User: The target is the response regulator PhoP from Williamwhitmania taraxaci.

Target sequence: MVNLAEIIFKRLTVSKSILVIDDSITNLVLLEAVMEEEGYKTILATGVTEGLKIMRSQMPALVLLDLLMPKNSGIDFLEAIANDKQIKDIPVFVITAAVQEEYQHKVIELGAKEFFTKPIDLKKLITRVKTII

Starting nanobody, numbered sequentially along the chain: QVQLVESGGGLVQAGGSLRLSCAASGFTSSIAATRWYRQAPGKEREWVAAIIRSDGSTYYADSVKGRFTISRDNAKNTVYLQMNSLKPEDTAVYYCNVLQVGPDGGLYEYWGQGTQVTVSA

Folding the sequences together gives this model.
């Protein structure tokens, strides 16, 4: 019989995972390196369909999302998350080259936790990740 | 049949050097990246370095930057990890990992069996 103290201890020692969604292998591997060095396990996806499957099956602590992926906009992804009771509370940081102010307002309105423009300020990103999770 | 075979591990004194090799076979031109991981006794597996197939970009964990160099030889389908200025903290089993993009856009991982590196004080 596993007692409550052992259950709580195991949860406190499990490494938190971060899902990175970007169609650029270079960006995926860069963010993997940055997050792994800070002690977070990473899961990589090249598209929103795979990203949603991973969110539902693995329940990551945070999603880093490149908004301007071909064929599936980040907007559709944020809407899908917002409408899914299982995953709607997982924080999403949006990272994008898009600088249009209207677009930035829309992604925050759809529930993105934070917005970062490229080129990414990695120190700021790490600080915000540690604050949120 | 896809295979990854690591070699080049061994026992070395602190300050020494080793070169690990990862020979890949059965892969097509769809390899996206090759990565090295390591796992020390009692610790979780740790990402070490990566090389991107398309442009040759390289990335390193901070703990190995300036000491380790990842490179490749396309003619031999082999990726190397040159490890210099080795420290006892580098003692681990080192694993080669290939990241492949499938036709569906999904990412698939393949792991080697690992090679032991031991750095004595």

Expert: All structures and changes in binding discussed here come from a computer model's assessment of predicted interfaces, and none is measured.

User: The first trial is Y59G. What does it do?

Expert: The binder's Y59, in CDR2, rests against V29 and L30 on a target helix. The mutation is predicted to be severely damaging, and the starting design remains the incumbent. With glycine there, the model finds no reliable way to place the nanobody. The ring probably supplies an important cover for these hydrophobic side chains, which glycine cannot replace.

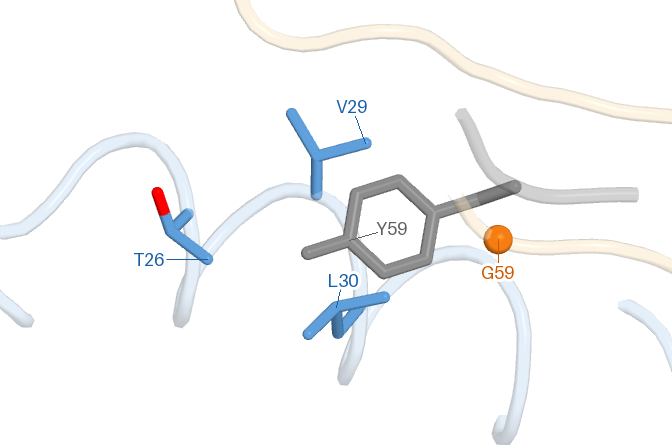
Y59G is shown beside target T26, V29 and L30, with the old side chain in gray, the new residue in orange and the target's residues in blue. The close-ups each come from a single predicted structure, whose polar contacts are dashed; the description keeps to bonds found in a majority of the models.

User: What about A50I together with L99V?

Expert: A50 in CDR2 only grazes target V29, and L99 in CDR3 only grazes target L44. The predicted effect is strongly negative, so neither is kept. No dependable complex emerges. Isoleucine may crowd a space suited to alanine, or the shorter valine may support CDR3 poorly, but this trial cannot separate the two.

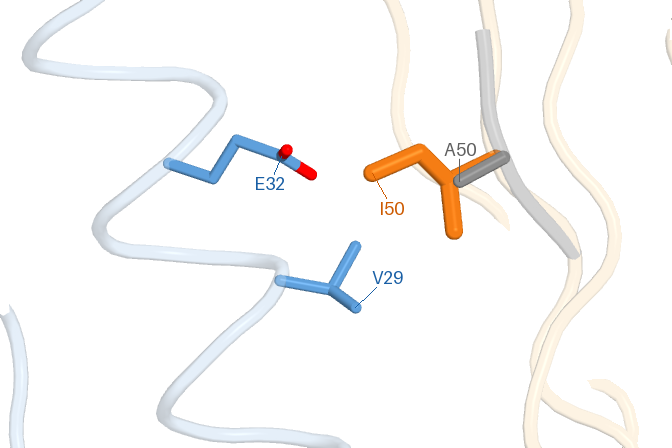
A50I is shown near target V29 and E32, with the variant laid onto the earlier design's pose.

User: How does G106N fare?

Expert: G106, in CDR3, makes only faint contact with target T46 and E50. This mutation is predicted to improve binding, and the variant becomes the incumbent. The asparagine touches the same residues just as lightly, while the binder's framework residue E44 gains contact with target V14. The local contacts do not explain the gain, though replacing a flexible glycine may steady the loop.

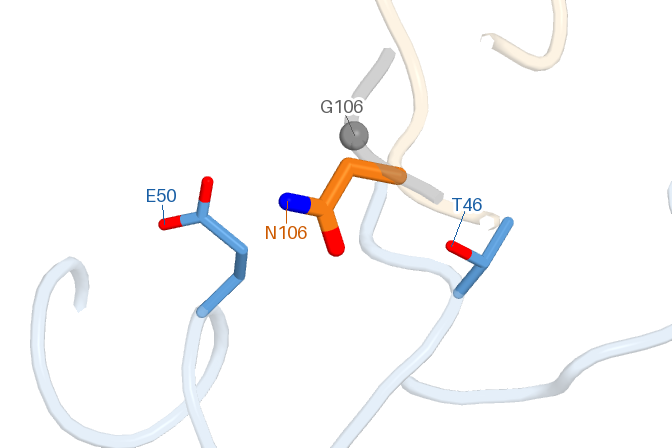
G106N is shown with target T46 and E50.

User: And A32V with Q100R?

Expert: The binder's A32, in CDR1, lies against target I25, while Q100 in CDR3 has no lasting contact with the target. The pair is predicted to be advantageous, and both mutations join G106N in the incumbent.

V32 still meets I25, and R100 makes no consistent contact either. The binder's R35 loses its packing against target E32, and its V101 loses contact with I25, so the contacts offer no clear explanation. Arginine could help through long-range attraction to this acidic face of the target, but neither mutation can be credited from this trial alone.

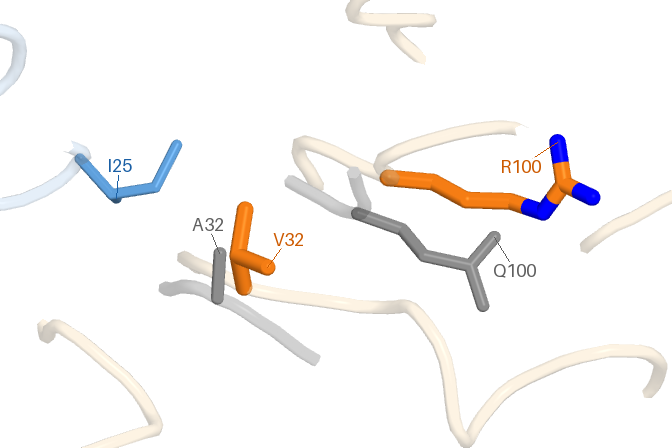
A32V and Q100R are shown, with target I25 drawn.

User: What happens with G105N?

Expert: G105 in CDR3 forms a backbone hydrogen bond to T46, in a target loop. The mutation is predicted to be tolerated, with no clear gain, so the incumbent keeps glycine. N105 makes the same bond, which needs no particular side chain. Asparagine also adopts many of the turn conformations that glycine favors, which may make it an easy substitute.

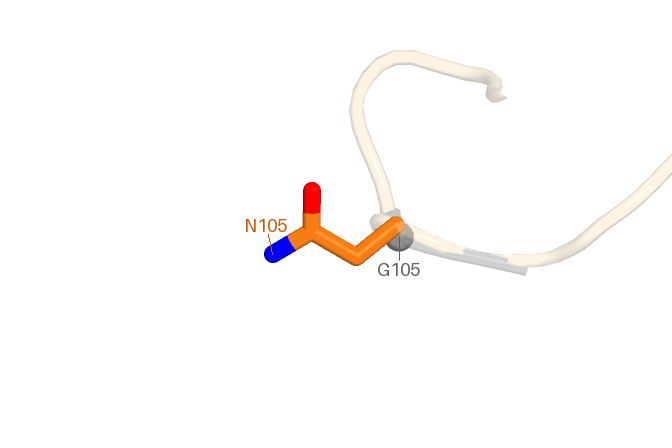
G105N is shown, with no target residue close enough to be drawn.

User: What if V32A restores the original residue there?

Expert: The binder's V32 sits against target I25. Predicted binding is essentially unchanged, and the incumbent keeps valine. Alanine reaches I25 too, so the extra methyl groups seem to add little. Because this variant still has R100, it suggests that Q100R supplied most of the pair's earlier benefit.

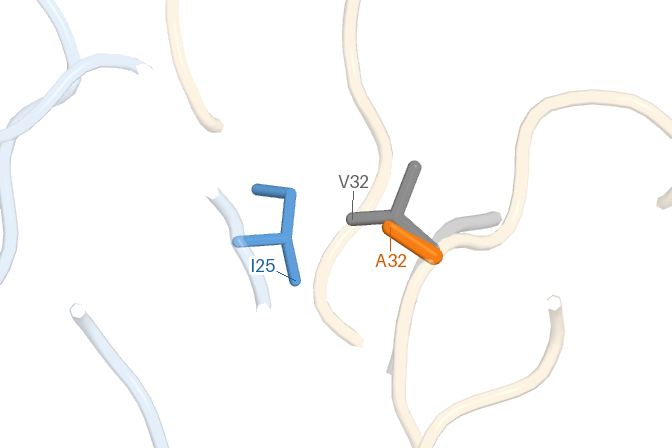
V32A is shown beside target I25.

User: How about V32S with N106G?

Expert: In the incumbent, V32 contacts target I25, and N106 now leans on target E50. Together the mutations are predicted to impair binding, and both are dropped.

S32 still meets I25, but G106 loses E50 and only brushes T46. The binder's L107 also loses target A45, although R35 and V101 regain their packing on target E32 and I25. Undoing the helpful G106N is a plausible cause, but a polar serine beside hydrophobic I25 could also contribute.

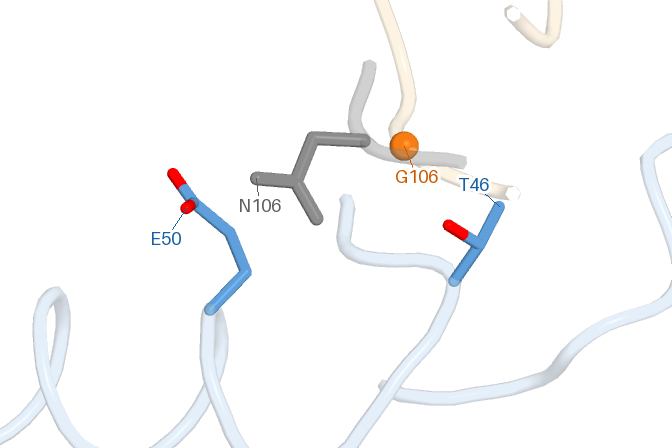
N106G is shown with target T46 and E50.

User: What does Y59D do?

Expert: Y59 currently covers target V29, L30 and A33. The predicted effect is negative and large, so tyrosine stays. The model cannot settle on a binding pose for the variant. Aspartate removes the ring and brings a negative charge to a hydrophobic patch. Since glycine also fares badly here, losing the broad nonpolar surface is probably enough to explain it.

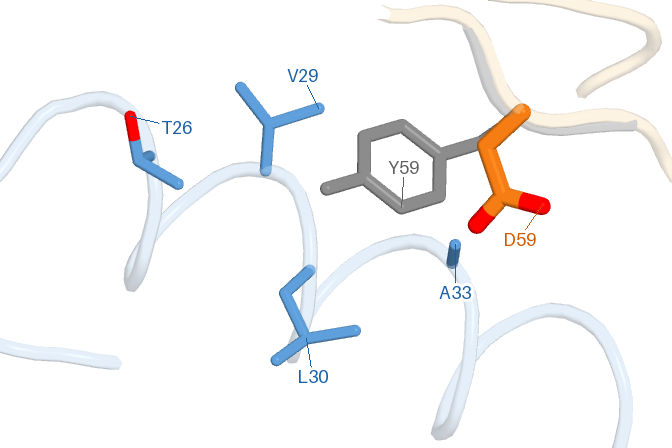
Y59D is shown near target T26, V29, L30 and A33, with the variant laid onto the earlier design's pose.

User: And G105M?

Expert: G105 contributes its backbone hydrogen bond to target T46. Methionine is predicted to be highly damaging, and the incumbent stands. The bond survives, so the contacts do not account for the drop. Given that asparagine is accepted, one possibility is that the loop needs a residue comfortable in a tight turn and is poorly served by a long hydrophobic one.

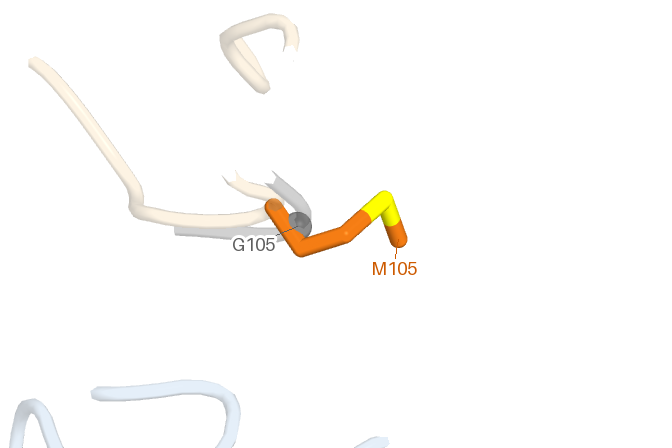
G105M is shown, with no target residue near enough to appear.

User: What is the result of L99F?

Expert: The binder's L99 just reaches L44, on a target strand. The mutation is predicted to impair binding greatly and is not carried forward. F99 does press against L44, but the binder's L107 loses its contact with target A45. The larger ring may displace the rest of CDR3, so that filling one gap disturbs a better fit nearby.

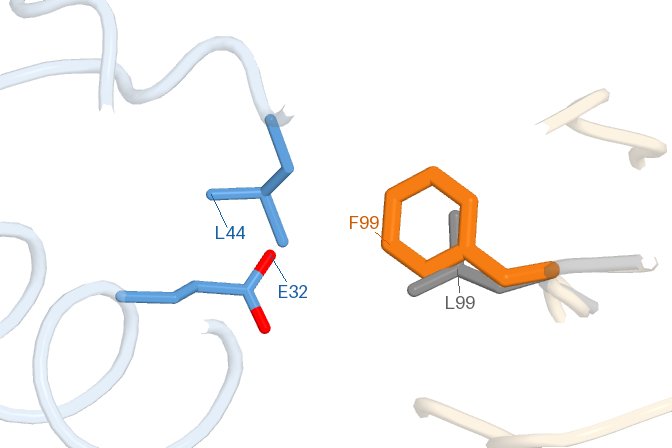
L99F is shown with target E32 and L44.

User: How does I52V compare?

Expert: I52, in CDR2, nestles against target T26 and V29. The predicted effect is positive, and V52 becomes part of the incumbent.

Valine keeps both contacts, and the binder's D55 gains a hydrogen bond to T26, while its Y37 loses one to target E32. Removing a single carbon may let CDR2 settle closer to the helix, bringing the aspartate within reach of the threonine while preserving the hydrophobic fit.

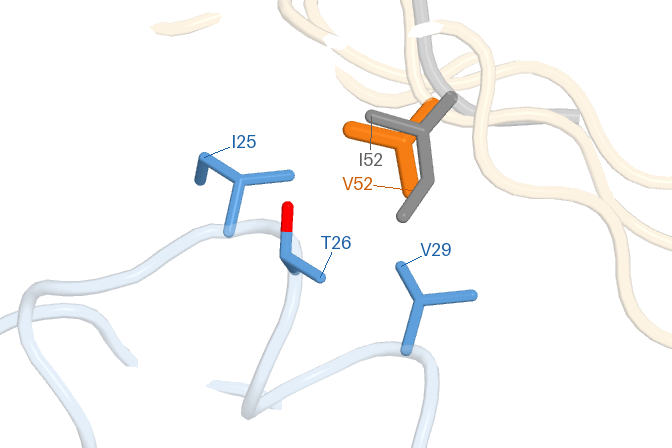
I52V is shown beside target I25, T26 and V29.

User: What about A33F?

Expert: The binder's A33, in CDR1, lightly touches target I25 and V29. Phenylalanine is predicted to be very damaging, so alanine is retained. The variant has no trustworthy modelled pose. Although the neighbors are hydrophobic, there is probably too little room for a ring: a light contact need not mean an empty pocket.

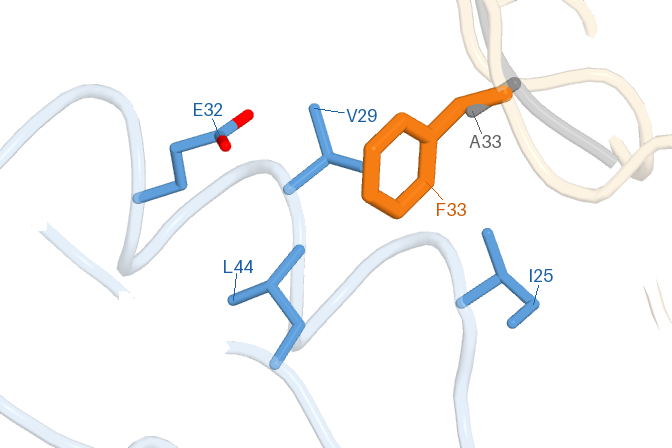
A33F is shown near target I25, V29, E32 and L44, with the variant laid onto the earlier design's pose.

User: What do D55V and Y59F do together?

Expert: D55 hydrogen-bonds to target T26, and Y59 lies across target V29, L30 and A33. The combination is predicted to impair binding, leaving the incumbent as it is.

V55 cannot make that side-chain bond and only skims T26, whereas F59 preserves the tyrosine's packing. Elsewhere, V52 gains contact with target I25, and the binder's E44 loses a hydrogen bond to target S15. The missing bond to T26 is a likely cause, but a cost from removing the tyrosine hydroxyl cannot be excluded.

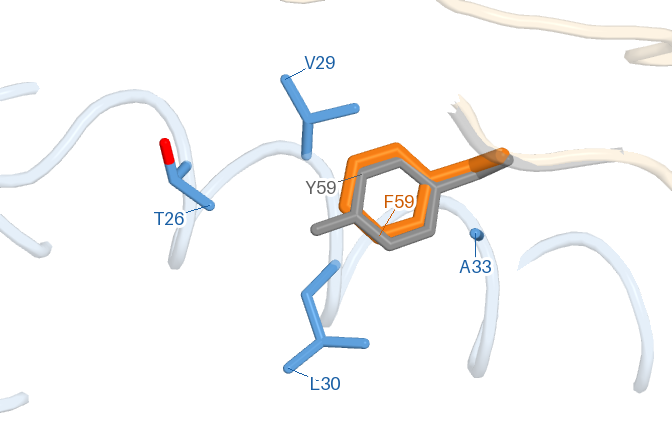
Y59F is shown with target T26, V29, L30 and A33.

User: And N106S?

Expert: N106 rests on target E50. The mutation is predicted to be tolerated without a clear advantage, so asparagine stays. Serine holds the same contact. The amide therefore seems dispensable, and either small polar side chain appears to suit this spot beside a glutamate.

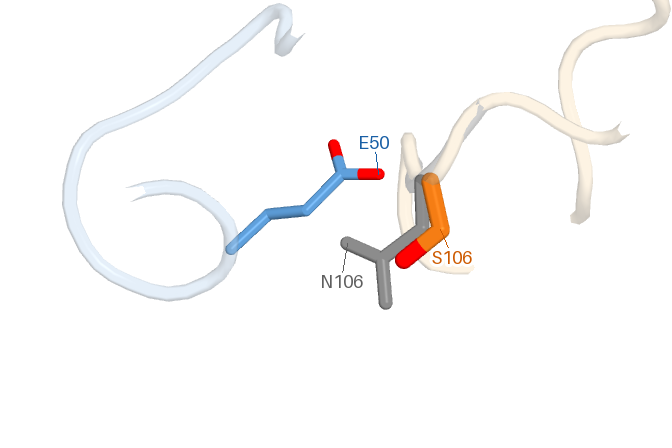
N106S is shown beside target E50.

User: What happens with A50P and V52Q?

Expert: The binder's A50 is at the edge of contact with target V29, and V52 fits against target T26 and V29. The predicted effect is sharply negative, and neither mutation is adopted.

P50 packs against V29, and Q52 keeps contact with V29 while hydrogen-bonding to T26. However, the binder's D55 loses its own bond to T26, and its W47 loses one to target E32. Proline may distort the strand leading into the CDR2 loop, or the longer glutamine may displace D55. The blame cannot be assigned to either alone.

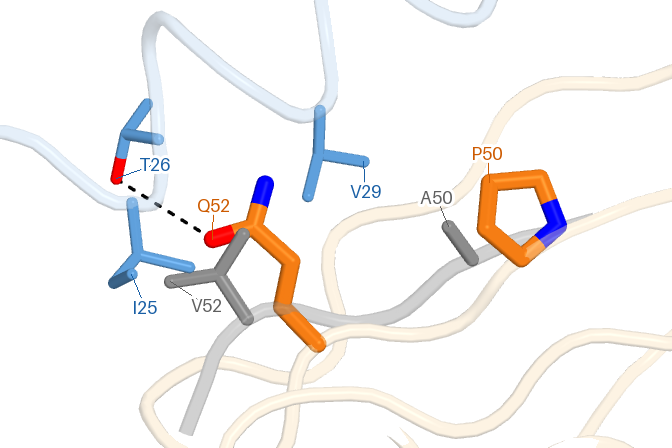
V52Q and A50P are shown with target I25, T26 and V29.

User: Which design comes out best overall?

Expert: It is the incumbent carrying A32V, I52V, Q100R and G106N. It is predicted to bind far better than the starting nanobody, and the model is confident in its interface.

Final sequence: QVQLVESGGGLVQAGGSLRLSCAASGFTSSIVATRWYRQAPGKEREWVAAIVRSDGSTYYADSVKGRFTISRDNAKNTVYLQMNSLKPEDTAVYYCNVLRVGPDGNLYEYWGQGTQVTVSA

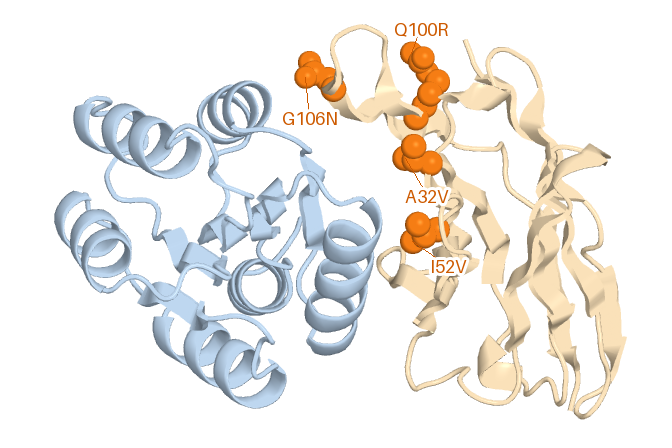
The whole final complex is shown with the target in pale blue, the binder in pale orange and the side chains that differ from the start as orange spheres.

User: What does this target want from a binder?

Expert: The predictions favor a close hydrophobic fit along the target helix running through I25 to E37. On the binder, that means an aromatic ring at 59, preferably the tyrosine, over target V29, L30 and A33. It also means a compact valine at 52, with D55 placed to bond to target T26, and alanine or valine at 32 against target I25.

The framework contributes too, although these trials leave it unmutated. W47 lies against target E32, A33 and E36, and R35 forms a salt bridge with target E32. The binder's E44, R45 and D62 hydrogen-bond to target S15, K41 and E37 respectively, the latter pair through backbone atoms, though D62 also brings a like charge near E37.

In CDR3, the predictions favor glycine or asparagine at 105 for the backbone bond to target T46, and asparagine or serine at 106 beside target E50. L107 spans target L44, A45 and T46, and arginine at 100 appears helpful despite lacking a steady contact.

They argue against removing the ring at binder position 59, adding a bulky ring at 33 or 99, or placing methionine at 105. Alanine remains the safer choice at 50, although its replacements appear only alongside other mutations. Throughout, the predictions favor modest changes that preserve the surrounding fit over larger side chains that gain a contact at a neighbor's expense.